Designing a minibinder against a thioredoxin-like [2Fe-2S] ferredoxin

The target, a thioredoxin-like [2Fe-2S] ferredoxin from Bacillota, or possibly one domain of it: MKKLNVEVCVCTECVMKGAMDLIESIESLKKLKVQLRFNTQIQIEMNKCLGEAKHGLQSPLVKINDELVEKADSETVMAKIIALASQDIKSI

The starting binder, 86 residues long: SNFSIEEIFERMKPVVKRDKELANLILEYASLRVNGKPVSPELVRKVKELVEKVDDPKVRRFLEDMIEKGSLGPLMLAIAMIRGAQ

The site is mostly helical, with a nonpolar surface made of target L29, L32, L36, M78, A79, I82 and A83. Around it lie target S28, Q35, R37 and E75, and a tail carrying target D88, I89, K90 and I92. The binder meets it mainly with helices 1 and 5.

Every structure here is a computer prediction, and every outcome is calculated from the modelled interface rather than measured. Each mutant is made from the best design so far, called the parent sequence, and compared with it. Residues belong to the binder unless marked as the target's.

Q: V34 grazes the target's tail, and G84 grazes target Q35 and R37. What does V34R+G84Q do?

A: Computed binding goes down sharply, and the mutant has no reliable placement on the target. Long polar side chains may fit these margins poorly, but neither edit can be blamed alone.

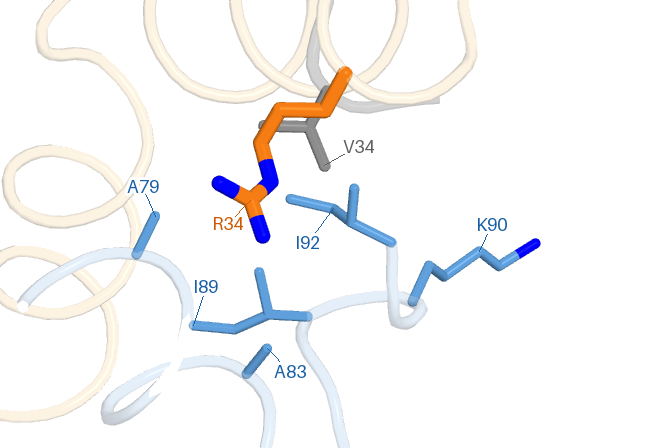
V34R overlaid on the parent's pose near target I89, K90 and I92, with the old side chain gray, the new one orange and target residues blue. Throughout, dashed lines are the polar contacts of just the one model drawn; only those that persist from model to model count as bonds in the text.

Q: K69 forms a salt bridge with target E75, which P74 only brushes. What follows from K69N+P74R?

A: Predicted binding is about the same, and the parent sequence stays. N69 lets go of the target, while R74 gains a salt bridge and a backbone hydrogen bond to target E75. One positive charge seems to stand in for another.

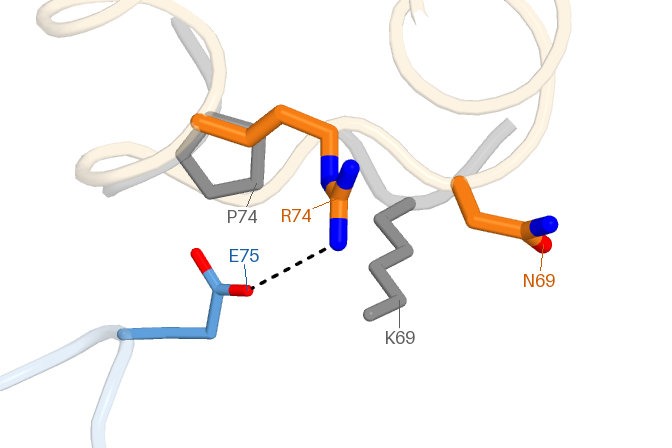
K69N+P74R beside target E75.

Q: I5, in helix 1, rests against target S25, S28, L29 and M78, while V34 skims the target's tail. How does I5V+V34L fare?

A: It is predicted to be very harmful, leaving no trustworthy complex. Both edits preserve nonpolar character, so shape probably matters at one or both positions.

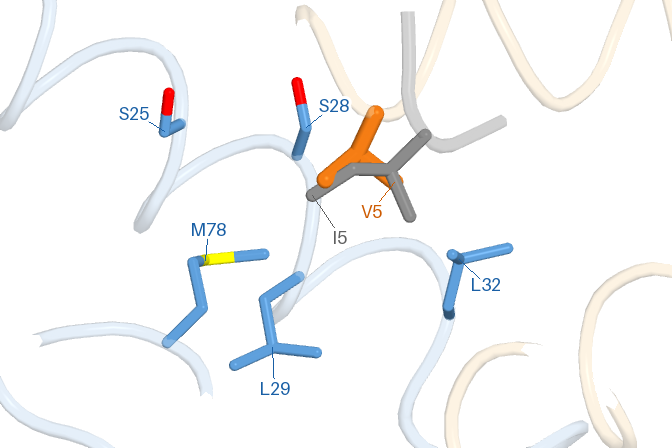
I5V with target S25, S28, L29 and M78.

Q: E6 hydrogen-bonds to target S28 and pairs with target K31, and F9 lies against target L32, Q35 and L36. What about E6Y+F9R?

A: Predicted binding is far weaker, and the binder's position becomes uncertain. Removing the carboxylate could cost polar contacts, and arginine would bring charge against the target's leucines.

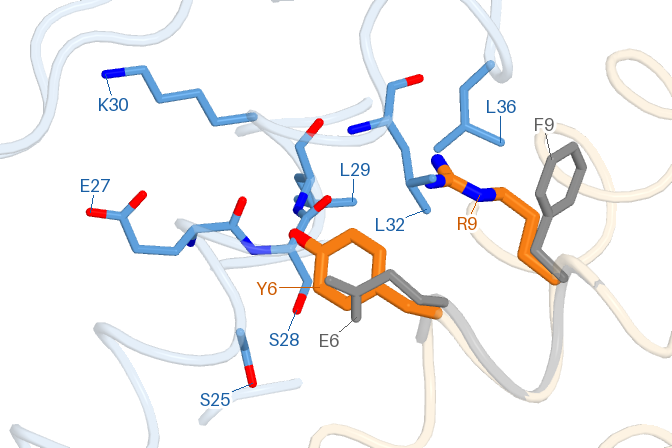
E6Y+F9R overlaid on the parent's pose, with target S28, L32 and L36.

Q: S4, in a loop, has no lasting target contact, and F9 meets target L32, Q35 and L36. What happens with S4N+F9Y?

A: Computed binding goes up greatly, and this mutant becomes the parent sequence. Y9 keeps the same partners and N4 finds none, while the E6 salt bridge, a K13 hydrogen bond to target Q35 and the I5 contact with target M78 disappear. These contacts do not explain the gain, and neither edit is tested alone.

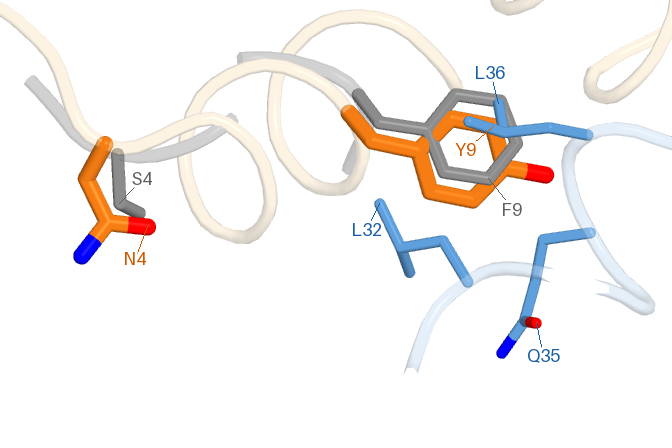
S4N+F9Y with target L32, Q35 and L36.

Q: In helix 5, L77 sits against target M78 and I82, and R83 makes hydrogen bonds with target R37 and D88. What comes of L77E+R83M?

A: The pair is predicted to be very harmful, with no dependable bound structure. Glutamate likely pays to shed water beside nonpolar residues, and methionine cannot replace arginine's side-chain hydrogen bonding.

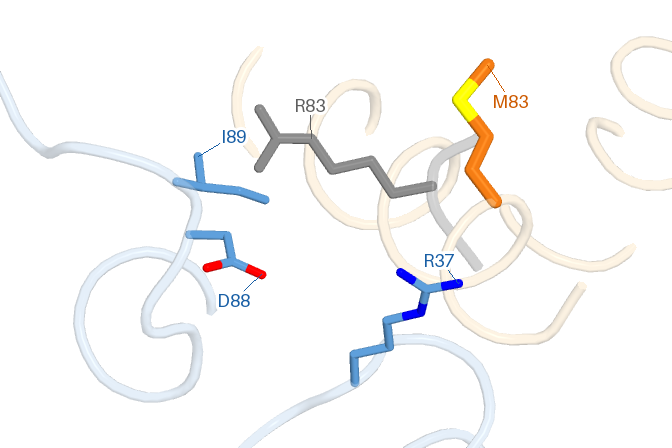
R83M overlaid on the parent's pose, with target R37, D88 and I89.

Q: P74 now contacts target E75, and L77 covers target M78 and I82. Where does P74R+L77K lead?

A: Computed binding drops steeply, and no clear docking emerges. Since P74R is tolerated in an earlier pairing, suspicion falls on lysine's charge at the nonpolar patch.

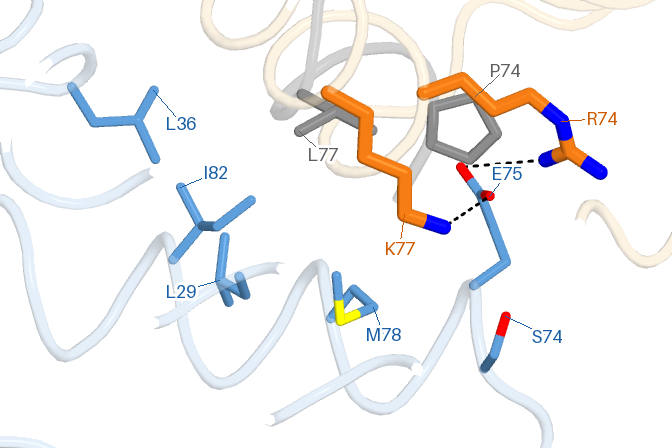
P74R+L77K with target E75, M78 and I82.

Q: M76 nestles among target A79, I82, A83 and I89, and A80 touches target L36. What is the effect of M76E+A80L?

A: Predicted binding is much weaker, with no credible arrangement to inspect. Burying glutamate is a plausible cause, though leucine might also crowd position 80.

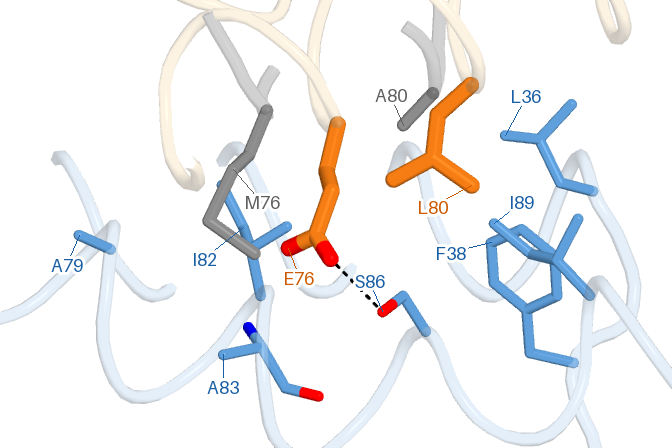
M76E+A80L with target L36, A79, I82, A83 and I89.

Q: The loop residue S71 hydrogen-bonds to target E75, and M76 occupies that same nonpolar patch. How about S71N+M76W?

A: Computed binding goes far down, and the binder finds no convincing seat. Tryptophan may be too bulky, or asparagine may spoil the hydrogen bond.

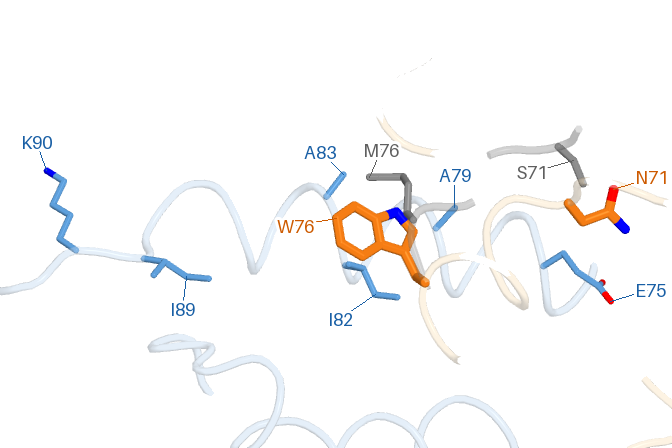
S71N+M76W with target E75, A79, I82 and I89.

Q: F3 lightly touches target M78, and L77 leans on target M78 and I82. What does F3A+L77V bring?

A: It is predicted to be highly harmful, and the complex is left in doubt. Both edits remove nonpolar surface, and valine also suits a helix less well than leucine, so either effect could contribute.

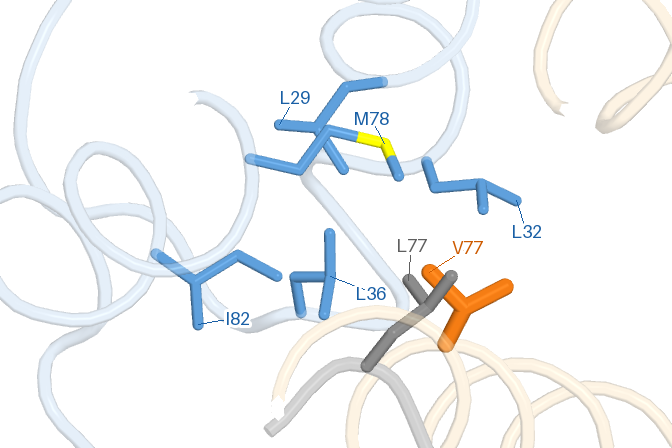
L77V with target L29, L36, M78 and I82.

Q: P74 lies against target E75, while A85 has no regular partner on the target. What results from P74R+A85L?

A: Predicted binding is stronger, and both edits enter the parent sequence. R74 takes over from K69 in the salt bridge to target E75, and D65 no longer sits near that like charge. L85 makes no stable contact, but S71, L72 and M81 settle against target E75, A79 and L36, respectively. Better charge pairing or a shift in seating may be responsible.

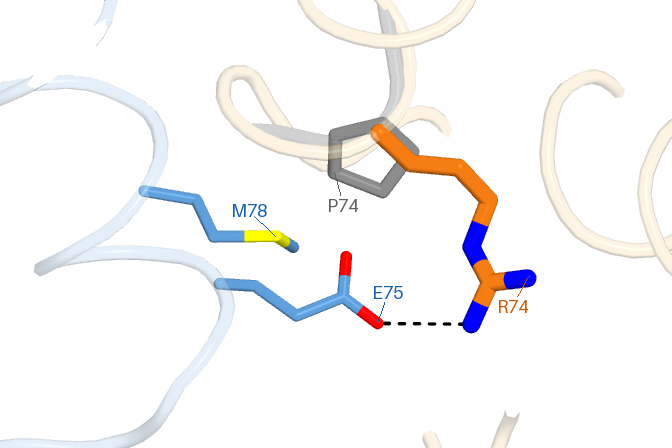
P74R with target E75 and M78.

Q: K17 makes no consistent target contact, and V34, in helix 2, now rests on target K90. How does K17R+V34A compare?

A: Computed binding goes down. Neither new residue holds on to the target, which suggests that alanine is too short to reach target K90.

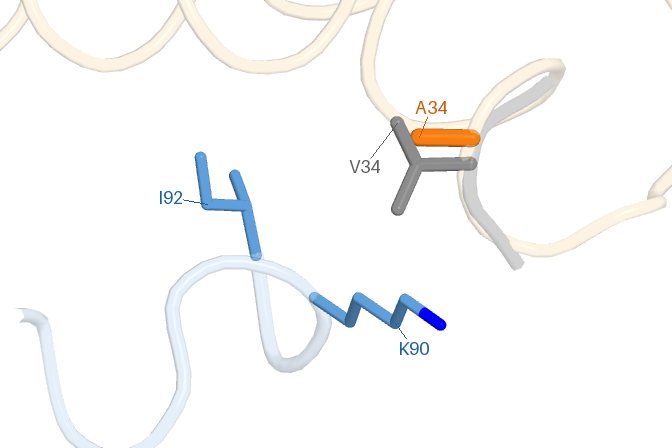
V34A with target K90 and I92.

Q: N24 has no steady partner across the interface, whereas M76 touches target A79, I82, A83 and I89. What might N24S+M76Q do?

A: This mutant is predicted to be harmful. S24 stays unengaged, and Q76 keeps target I82 and I89 but loses target A79 and A83. Glutamine is close to methionine in size, so its polarity is the likely problem.

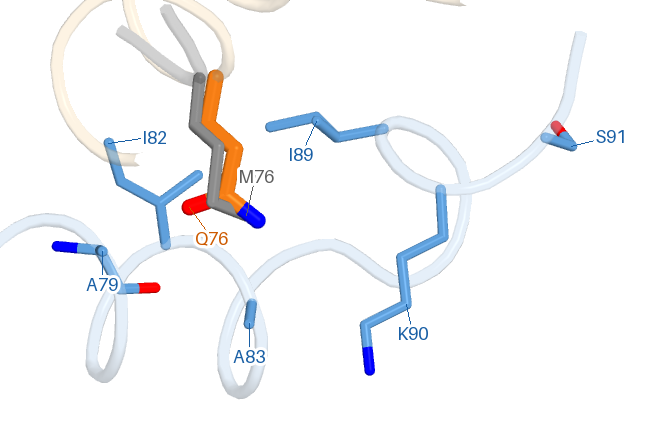
M76Q with target A79, I82, A83 and I89.

Q: R83 now only skims target R37, D88 and I89, and G84 brushes target Q35 and R37. What happens with R83Y+G84W?

A: Predicted binding is far weaker, and no reliable complex forms in the model. Two large rings may crowd this end of helix 5.

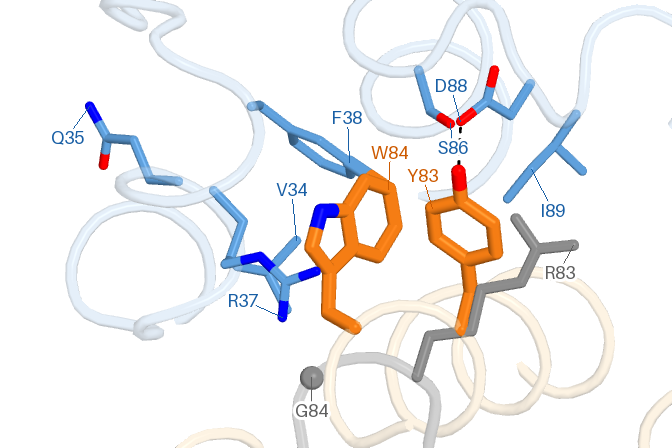
R83Y+G84W with target Q35, R37, D88 and I89.

Q: E6 hydrogen-bonds to target S28 and touches target L32, while G84 borders target Q35 and R37. What about E6V+G84R?

A: Computed binding falls a long way, leaving the placement unresolved. Valine's side chain cannot hydrogen-bond, and arginine might be repelled by target R37.

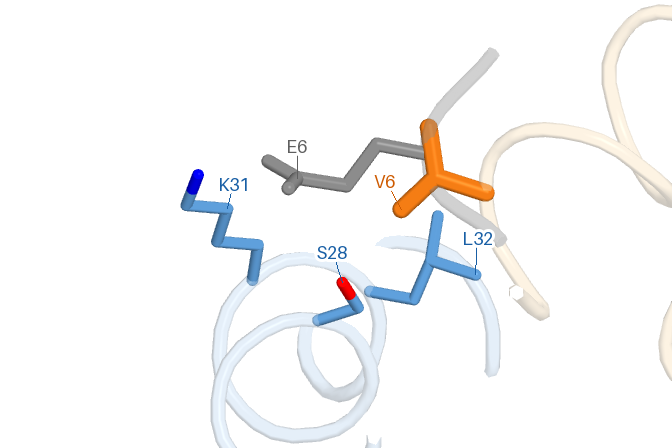
E6V with target S28, K31 and L32.

Q: V34 contacts target K90, and R83 lies loosely by target R37, D88 and I89. How does V34F+R83Q turn out?

A: It is predicted to be very harmful. With no trustworthy structure, a rigid ring against the target's tail and a lost charge near target D88 both remain possible causes.

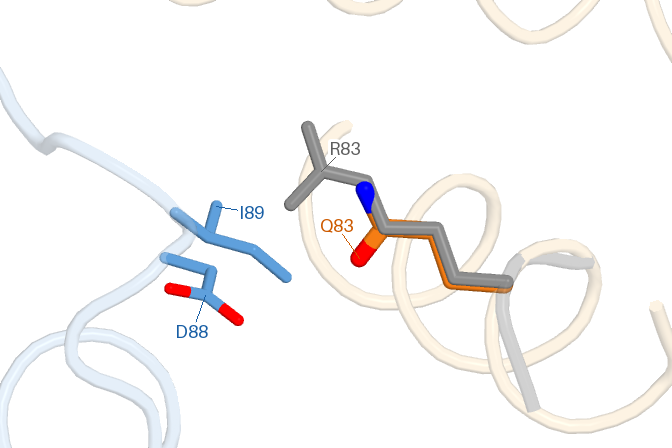
R83Q overlaid on the parent's pose, with target D88 and I89.

Q: S1 grazes target S74 and E75, and L77 presses on target I82. What does S1K+L77W do?

A: Predicted binding is much weaker, without a well-defined bound position. Tryptophan may overfill the space at 77, though a role for K1 cannot be excluded.

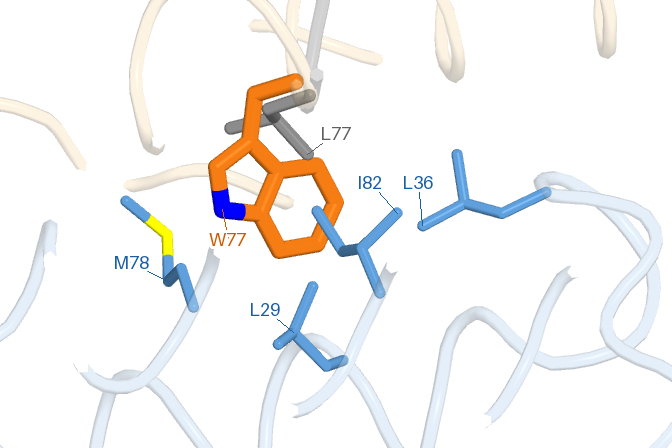
L77W overlaid on the parent's pose, with target L29, L36, M78 and I82.

Q: G73 scarcely reaches target E75, M78, A79 and I82, and R83 brushes target R37, D88 and I89. What follows from G73L+R83K?

A: The pair is predicted to be harmless but no real gain, so the parent sequence stays. L73 meets target E75, M78 and A79, and K83 meets target D88. However, I5 trades target S25 and S28 for target L32, and E6 loses its hydrogen bond. Gains and losses may cancel.

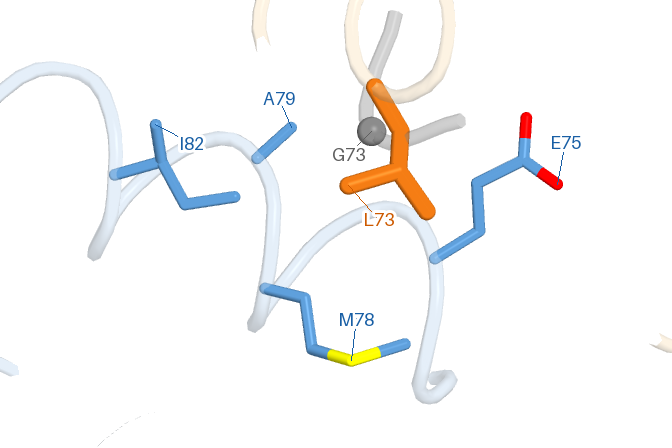
G73L with target E75, M78, A79 and I82.

Q: V34 rests on target K90, and G73 makes only glancing contact with target E75, M78, A79 and I82. What comes of V34M+G73F?

A: The edits are predicted to be helpful, and both are kept. M34 retains target K90, and F73 lies against target E75, M78, A79 and I82. R83 gains contact with target R37 and hydrogen bonds to target S86 and the backbone of target L36, while I5 and S71 lose some packing. The ring plausibly fills space that glycine leaves empty, although M34 may share the credit.

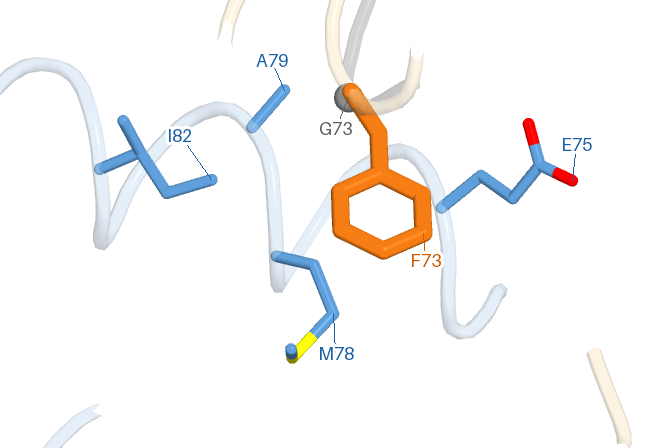
G73F with target E75, M78, A79 and I82.

The best design carries S4N+F9Y+V34M+G73F+P74R+A85L, and its predicted binding is far stronger than that of the starting binder. Its sequence is: SNFNIEEIYERMKPVVKRDKELANLILEYASLRMNGKPVSPELVRKVKELVEKVDDPKVRRFLEDMIEKGSLFRLMLAIAMIRGLQ

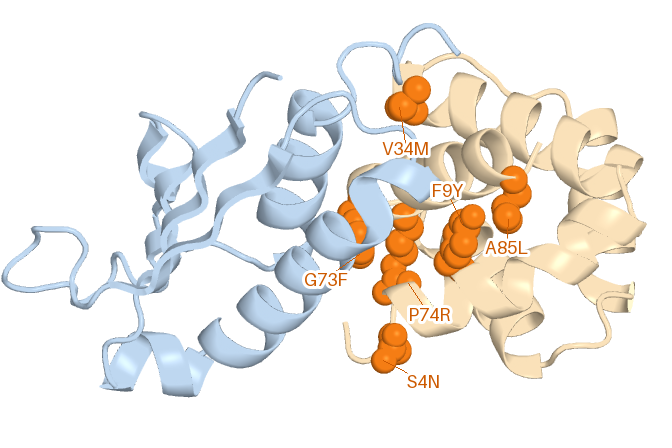
The whole final complex, with the target pale blue, the binder pale orange and side chains that differ from the start as orange spheres.

For this target, the predictions favor a nonpolar face on helix 5. F73, M76 and L77 cover the surface around target M78, A79 and I82, while I79 meets the target's tail and A80 and M81 meet target L36. Methionine at 76 and leucine at 77 look worth keeping, since every mutant that replaces either has weaker predicted binding, though always alongside a second edit.

Around that core, the predictions favor isoleucine at 5, a hydrogen-bonding glutamate at 6 and an aromatic residue at 9, here tyrosine, along target S28 to Q35. They also favor a flexible nonpolar side chain at 34 beside target K90. Polar partners complete the rim, with S71 and a positive charge at 74 for target E75, and arginine at 83 for target R37, S86 and D88.

The predictions argue against charge or tryptophan at 76 and 77, a polar substitute at 76, shorter side chains at 5, 34 and 77, and large ones at 84. Because these lessons come from paired edits, they are firmest where several mutants agree.